The binder covers a largely hydrophobic patch on an SCP2 sterol-binding domain-containing protein from Bacillales. Helices supply most of this surface, with a strand and short stretches of loop alongside. The binder is a nanobody (VHH) of 119 residues, and numbering runs sequentially along each chain, not by an antibody scheme.

Target sequence: MSVREEFQNLIEKVKANPEHIDGMECVYQFDVSGEDEGTYVIELSEGNITYNEGEVDNPSCTIQLSSKNLIKLMHGNLNATTAFMMGKLKVKGNLSLAMKLEATLKKYQ

Starting binder: EVQLVESGGGLVKPGGSLRLSCAASGFTKPAQIMAWFRQAPGKEREFVSKIESDGKTTYADSVKGRFTISRDNAKNSLYLQMNSLRAEDTAVYYCARNDETDGLWKAIWGQGTLVTVSS

Predicted complex (target, then binder):
Amino acid sequence: MSVREEFQNLIEKVKANPEHIDGMECVYQFDVSGEDEGTYVIELSEGNITYNEGEVDNPSCTIQLSSKNLIKLMHGNLNATTAFMMGKLKVKGNLSLAMKLEATLKKYQ
Amino acid sequence: EVQLVESGGGLVKPGGSLRLSCAASGFTKPAQIMAWFRQAPGKEREFVSKIESDGKTTYADSVKGRFTISRDNAKNSLYLQMNSLRAEDTAVYYCARNDETDGLWKAIWGQGTLVTVSS
Repeated sequence: MSVREEFQNLIEKVKANPEHIDGMECVYQFDVSGEDEGTYVIELSEGNITYNEGEVDNPSCTIQLSSKNLIKLMHGNLNATTAFMMGKLKVKGNLSLAMKLEATLKKYQ
Repeated sequence: EVQLVESGGGLVKPGGSLRLSCAASGFTKPAQIMAWFRQAPGKEREFVSKIESDGKTTYADSVKGRFTISRDNAKNSLYLQMNSLRAEDTAVYYCARNDETDGLWKAIWGQGTLVTVSS
């Protein structure tokens, strides 16, 4: 399944059950390397999720990782702390939001 | 210069207890994440536990109920209380935390302290 398909899957899950993003007001930018290389953006606001491709000005958090590790993260199979500490996941901006993202994604499994 | 120094490792019998300490020095910003990792001989380094700036703790399944992470902000120290130790807990234990340079978060690691659980 491609990175775009994985994001679309997530969007559908969040729209069907937005309770797990309640109170989240943030913009995640994903700089993805490897297969499906590109820049992907998710905005969480007022219980809604918005998806765009390309860079955004002033994301709350930029997460840099491989497509394989992104897919693992989205499926609840990547420990974000381990990935960060071992250099497989790089973060600019709000580190706490990157860690909260892992917890939130696990709730949609 | 930033530094993390682990201490408190040693030899302990199965079922015993040990308390690890990690002293942080040289950091100018508070930690958002502090964590313990371990590496058994011939294995990859693995997550043990973390504590976040708001006090939230997380544990690997293999140590839940036996290990307790805590920190003392006044002393810039991180602790790991290890109870009911098993042979499979034998490893070098590493302290880690975040630091920031030029807007990018990075991990800082200690040198490790050896824990041996053996009869």

The patch includes the target's helical residues Thr81, Thr82, Phe84, Met85, Met86, Leu95 and Met99, and the strand residues Val91 and Lys92. The binder meets it with its CDR loops and part of its framework. All structures and outcomes here are computed predictions, and none has been confirmed by experiment. Each round mutates the working design, meaning the best variant so far, and is judged against it.

Round 1 is A107F, in CDR3. Seemingly, this variant's predicted affinity is far lower than that of the starting binder. The binder's Ala107 rests against the target's Met85, and with phenylalanine there the complex can no longer be modelled reliably. The likely cause is a ring forced into a space that suits a methyl group. Ala107 stays.

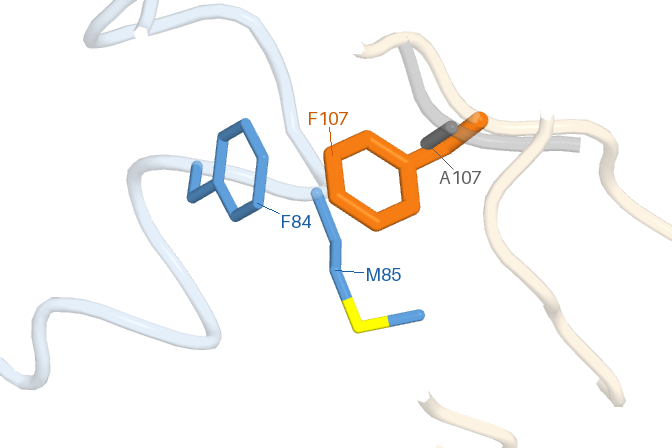
A107F beside the target's Phe84 and Met85, with the old side chain in gray, the new one in orange and target residues in blue. The close-ups each come from a single predicted structure, whose polar contacts are dashed; the description keeps to bonds found in a majority of the models.

Round 2 is L104Y, also in CDR3. The takeaway is that predicted binding improves. Leucine touches only the target's Lys92, whereas tyrosine lies across Gln64, Lys90, Val91 and Lys92 and hydrogen-bonds to Gln64. A flat ring with a polar tip plausibly suits this surface, where long aliphatic side chains end in polar groups. L104Y joins the working design.

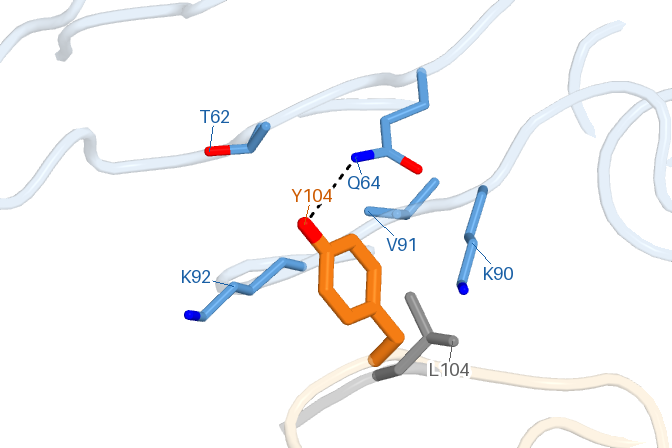
L104Y with the target's Thr62, Gln64, Lys90, Val91 and Lys92.

Round 3 is A107L. Its computed effect on binding goes down as strongly unfavorable. Where alanine sits against the target's Met85, leucine leaves the binder without a dependable placement. Leucine is normally a good partner for methionine, so size is the more probable obstacle, and the mutation is dropped.

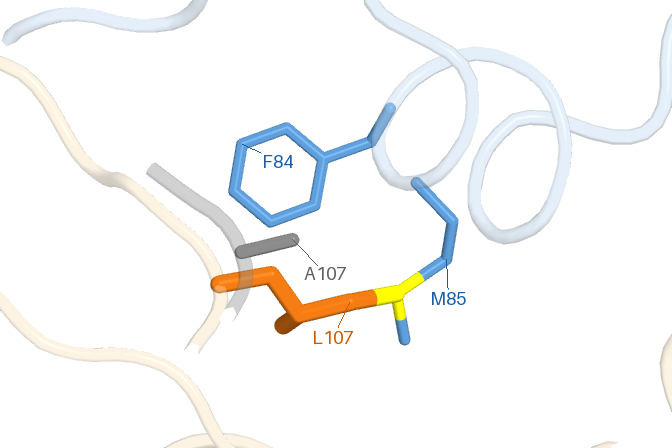
A107L next to the target's Phe84 and Met85.

Round 4 pairs N98M with K106M in CDR3. As long as both are included, the binder is expected to underperform the working design. Asn98 contacts the target's Phe84 and Leu95, while methionine keeps Phe84 and trades Leu95 for Met85. Binder position 106 only grazes Phe84 either way. The binder's Gly103 gains a backbone hydrogen bond with the target's Gly93, but Gln32 and Ile33 in CDR1 both lose hold of Leu95. That loss may explain the decline, though this round cannot assign it to one mutation. Neither is kept.

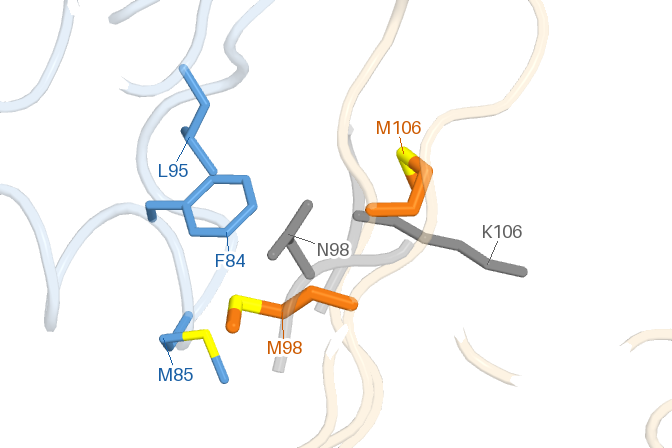
N98M and K106M with the target's Phe84, Met85 and Leu95.

Round 5 is A35L, at the end of CDR1. Comment on this mutation: it seems not to matter for predicted binding. Alanine scarcely reaches the target's Met85, while leucine packs against it, and the binder's Ile33 picks up the target's Phe84. In exchange, Ile33 leaves the target's Met99, and Met85 loses its contact with the binder's Ala96 and its backbone hydrogen bond from Trp109. The gains and losses appear to cancel, so Ala35 remains.

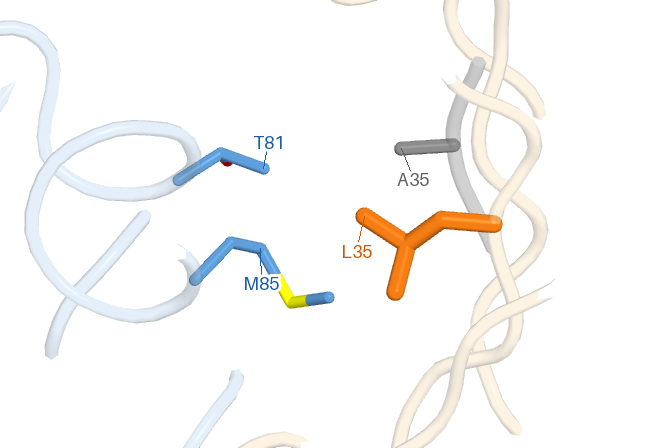
A35L near the target's Thr81 and Met85.

Round 6 is I33R, in CDR1. The variant's modelled affinity appears far lower than the working design's. Ile33 nestles against the target's Leu95 and Met99, and the arginine variant yields no trustworthy complex. Burying a long, charged side chain among nonpolar ones is presumably too costly. Isoleucine is retained.

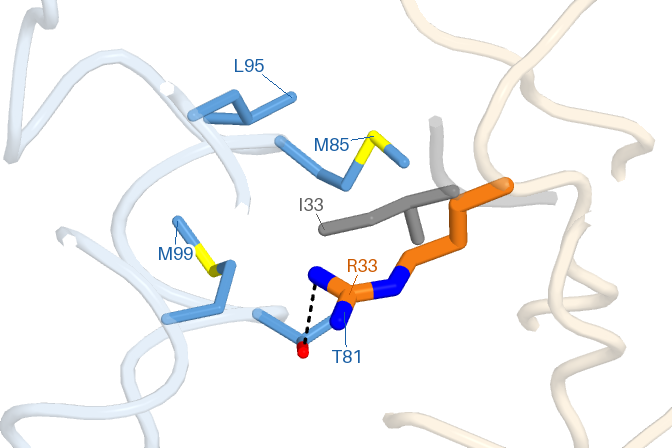
I33R among the target's Thr81, Met85, Leu95 and Met99.

Round 7 is Y104R. Here the takeaway is that predicted binding holds steady. Arginine gives up tyrosine's hydrogen bond to the target's Gln64 and its packing there and along Lys90 to Lys92, and it brings a positive charge close to Lys92. Those changes would ordinarily cost something, so the contacts do not explain the tie. The working design keeps Tyr104.

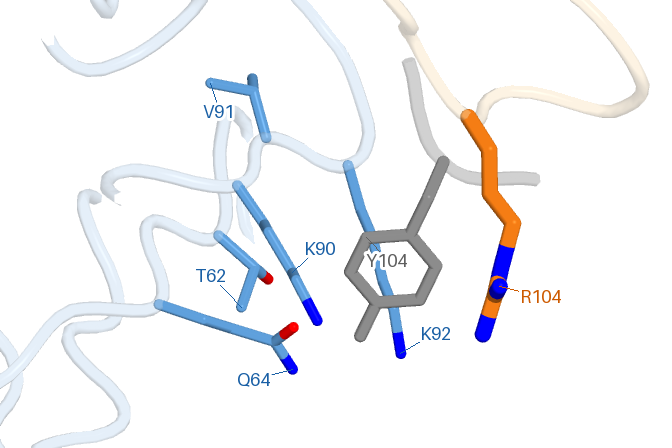
Y104R with the target's Thr62, Gln64, Lys90, Val91 and Lys92.

Round 8 combines A35I and A107M. Their joint effect on modelled binding is strongly unfavorable. Both alanines lie near the target's Met85, Ala107 in direct contact and Ala35 just brushing it, and once they are enlarged the binder finds no convincing position. Crowding at 107 would fit the earlier rounds, but isoleucine at 35 is not tested alone and could contribute. Both are discarded.

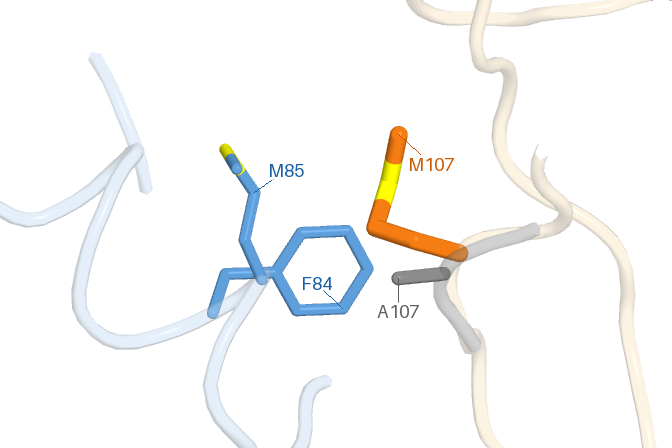
A107M beside the target's Phe84 and Met85.

Round 9 applies A107F again, now with Tyr104 present. With this mutation included, the binder is predicted to fall far short of the working design. As before, replacing the methyl group that meets the target's Met85 leaves the arrangement of the complex uncertain. Tyrosine's added contacts evidently cannot offset the presumed clash, and Ala107 stays.

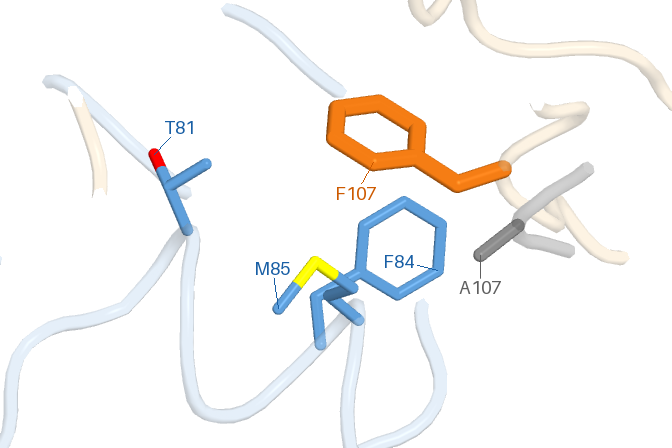
A107F with the target's Thr81, Phe84 and Met85.

Round 10 is S53T, in CDR2. Comment on S53T: it seems to make no real difference to computed binding. Serine only skims the target's Ser96, and threonine makes no consistent contact at all. A conservative change at the rim probably has little to gain or lose. Ser53 remains.

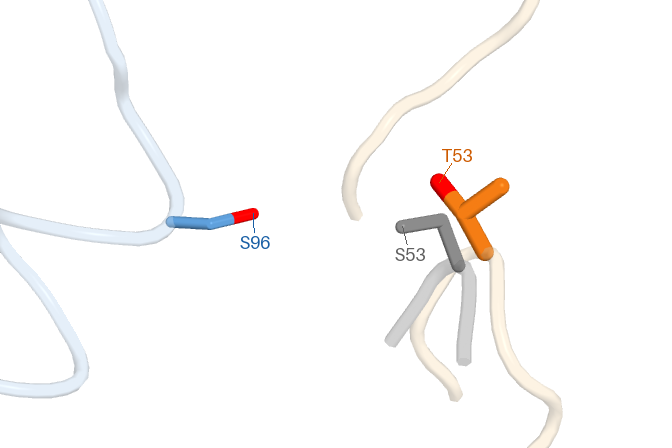
S53T near the target's Ser96.

Round 11 is N98I. Seemingly, the variant's predicted affinity is lower than the working design's. Like methionine in round 4, isoleucine contacts the target's Phe84 and Met85 in place of Phe84 and Leu95, and the binder's Gln32 and Ile33 again let go of Leu95. Seeing this with a single mutation suggests that a bulky hydrophobic residue at 98 disturbs the seating of neighboring CDR1. It is not carried forward.

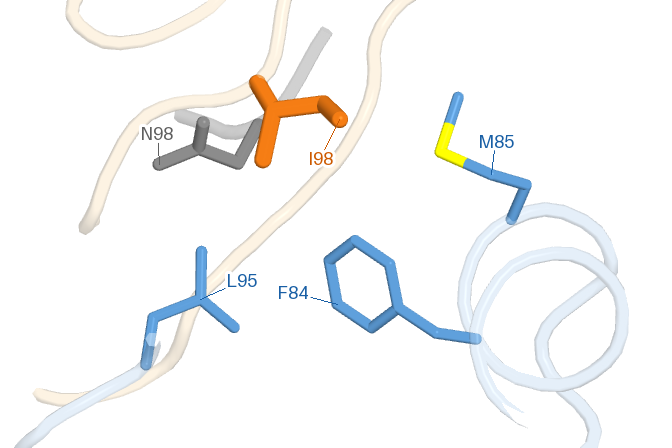
N98I with the target's Phe84, Met85 and Leu95.

Round 12 is A96Y, at the base of CDR3. The takeaway is that predicted binding deteriorates sharply. Ala96 is another small binder residue touching the target's Met85, and with tyrosine no credible binding geometry emerges. The ring probably fills the hollow that Met85 needs. Alanine is retained.

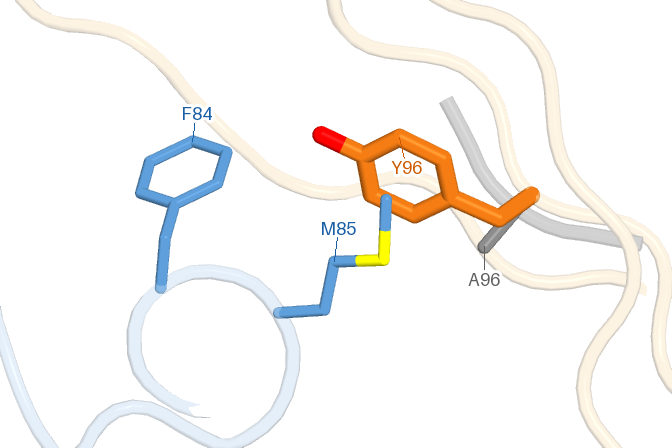
A96Y beside the target's Phe84 and Met85.

Round 13 is K106Q. Its computed effect on binding goes down as essentially null. Lysine and glutamine each make only glancing contact with the target's Phe84, so the charge here appears to contribute little. The working design keeps Lys106.

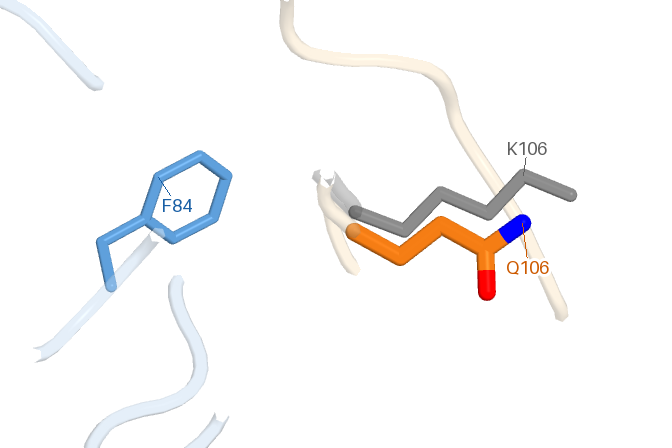
K106Q near the target's Phe84.

Round 14 is Q32I, in CDR1. As long as it is included, the binder is expected to outbind the working design. Glutamine touches the target's Leu95 and hydrogen-bonds to its backbone. Isoleucine forfeits that bond but lies against both Leu95 and Ser96. An exposed hydrogen bond competes with water and often earns little, so broader nonpolar packing may be worth more here. Q32I is carried forward alongside Tyr104.

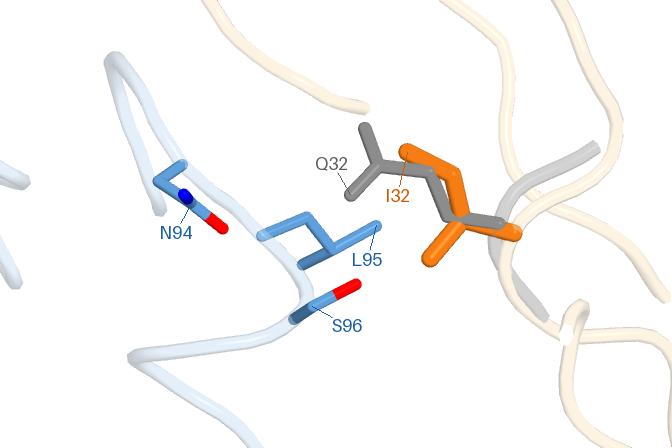
Q32I with the target's Asn94, Leu95 and Ser96.

Round 15 is I33Y. Comment on this one: it seems to hurt predicted binding badly. Isoleucine contacts the target's Met85, Leu95 and Met99, while tyrosine keeps the methionines but exchanges Leu95 for Thr81. Elsewhere the binder's Ile32 loses the target's Ser96, Ala96 loses Met85, and Tyr104 loses its hydrogen bond to Gln64, although the binder's Gly103 gains a backbone bond with the target's Gly93. Such scattered changes suggest that the larger ring shifts the binder on the patch. Ile33 stays.

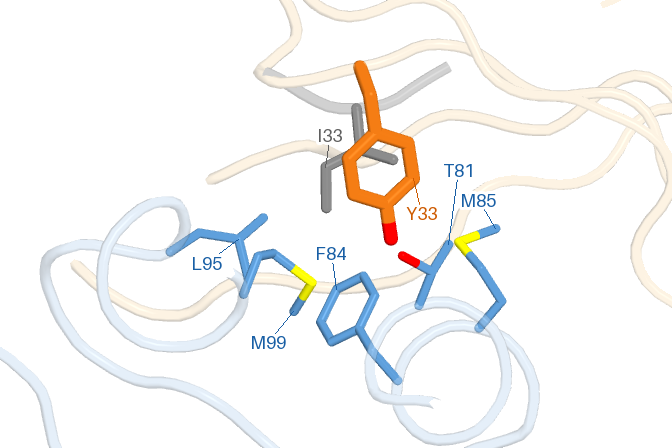
I33Y among the target's Thr81, Phe84, Met85, Leu95 and Met99.

Round 16 pairs I32L with K106R. The variant's modelled affinity appears lower than the working design's. Leucine at 32 holds on to the target's Leu95 but not Ser96, and arginine at 106 is as marginal to the target's Phe84 as lysine. The contacts point toward the altered branching at 32, though neither mutation is tested separately. Both are dropped.

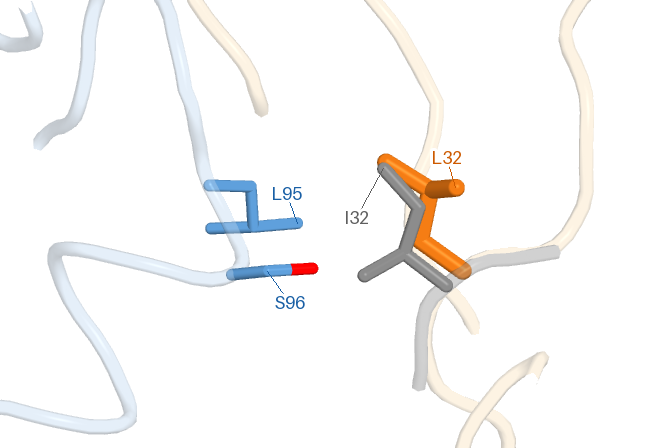
I32L next to the target's Leu95 and Ser96.

Round 17 combines N98S and Y104E. The takeaway for the pair is that predicted binding improves. Serine at 98 keeps the target's Phe84 and releases Leu95. Glutamate at 104 gives up the target's Gln64 and Val91 but still lies against Lys92, and the binder's Gly103 forms a backbone hydrogen bond with the target's Gly93. A smaller residue at 98 may let CDR3 settle, and a negative charge may suit the nearby lysine, but their contributions cannot be separated. The Gly103 bond is unlikely to be the whole reason, since it also appears in poorer variants. Both mutations enter the working design.

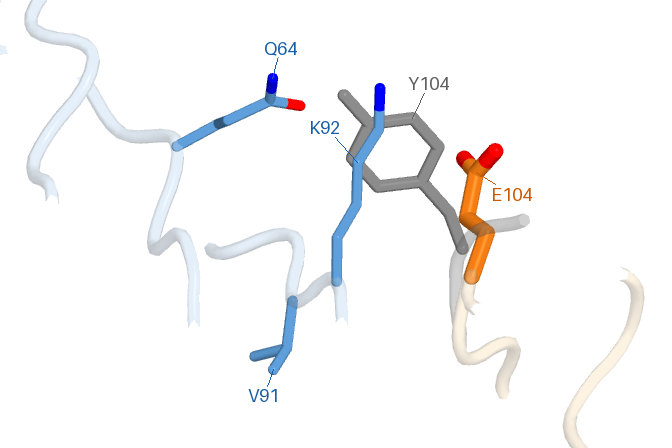
Y104E with the target's Gln64, Val91 and Lys92.

Round 18 is G103H, in CDR3. Its effect on computed binding is roughly neutral. Glycine's backbone hydrogen bond with the target's Gly93 disappears, and histidine merely brushes Lys92, which suggests that the bond is dispensable. Gly103 remains.

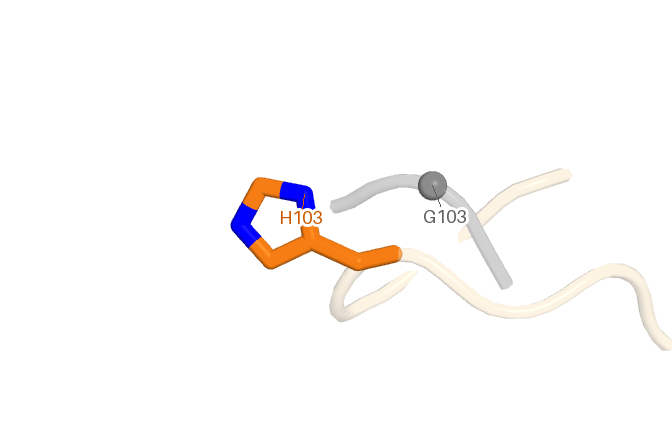
G103H, with no target residue close enough to be drawn.

The best design overall is the one from round 17. It differs from the start by Q32I, N98S and L104E, the last reached by way of tyrosine. Its predicted binding is far better than the starting binder's, and its interface is modelled with confidence.

Final binder: EVQLVESGGGLVKPGGSLRLSCAASGFTKPAIIMAWFRQAPGKEREFVSKIESDGKTTYADSVKGRFTISRDNAKNSLYLQMNSLRAEDTAVYYCARSDETDGEWKAIWGQGTLVTVSS

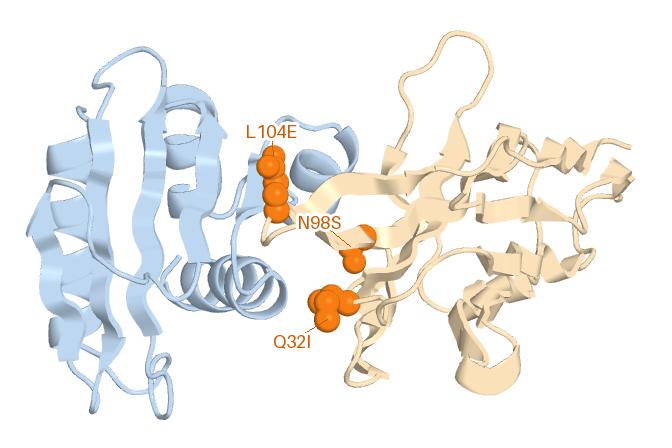
The whole final complex, with the target in pale blue, the binder in pale orange and the side chains that differ from the start as orange spheres.

The predictions favor a binder that leaves room for the target's Met85. Alanine suits binder positions 96 and 107, where every variant with a larger residue fares far worse. Around them, the binder's Phe37, Arg45 and Trp109 cover the target's Thr82, Met85 and Met86, and its Phe47 and Lys50 meet Thr81. The binder's Trp105 lies on the target's Phe84, Val91 and Leu95 and hydrogen-bonds to the backbone of Val91 and Gly93. These surrounding residues are never varied, so their importance is inferred from contacts alone.

Over the target's Leu95, Ser96 and Met99, the predictions favor isoleucine at both 32 and 33 of the binder. In CDR3 they favor a small polar serine at 98 together with glutamate at 104, a position that also accommodates tyrosine or arginine. The single mutations tried at 35, 53, 103 and 106 make little predicted difference. What the predictions advise against is bulk at 96 or 107, arginine or tyrosine at 33, and large hydrophobic side chains at 98.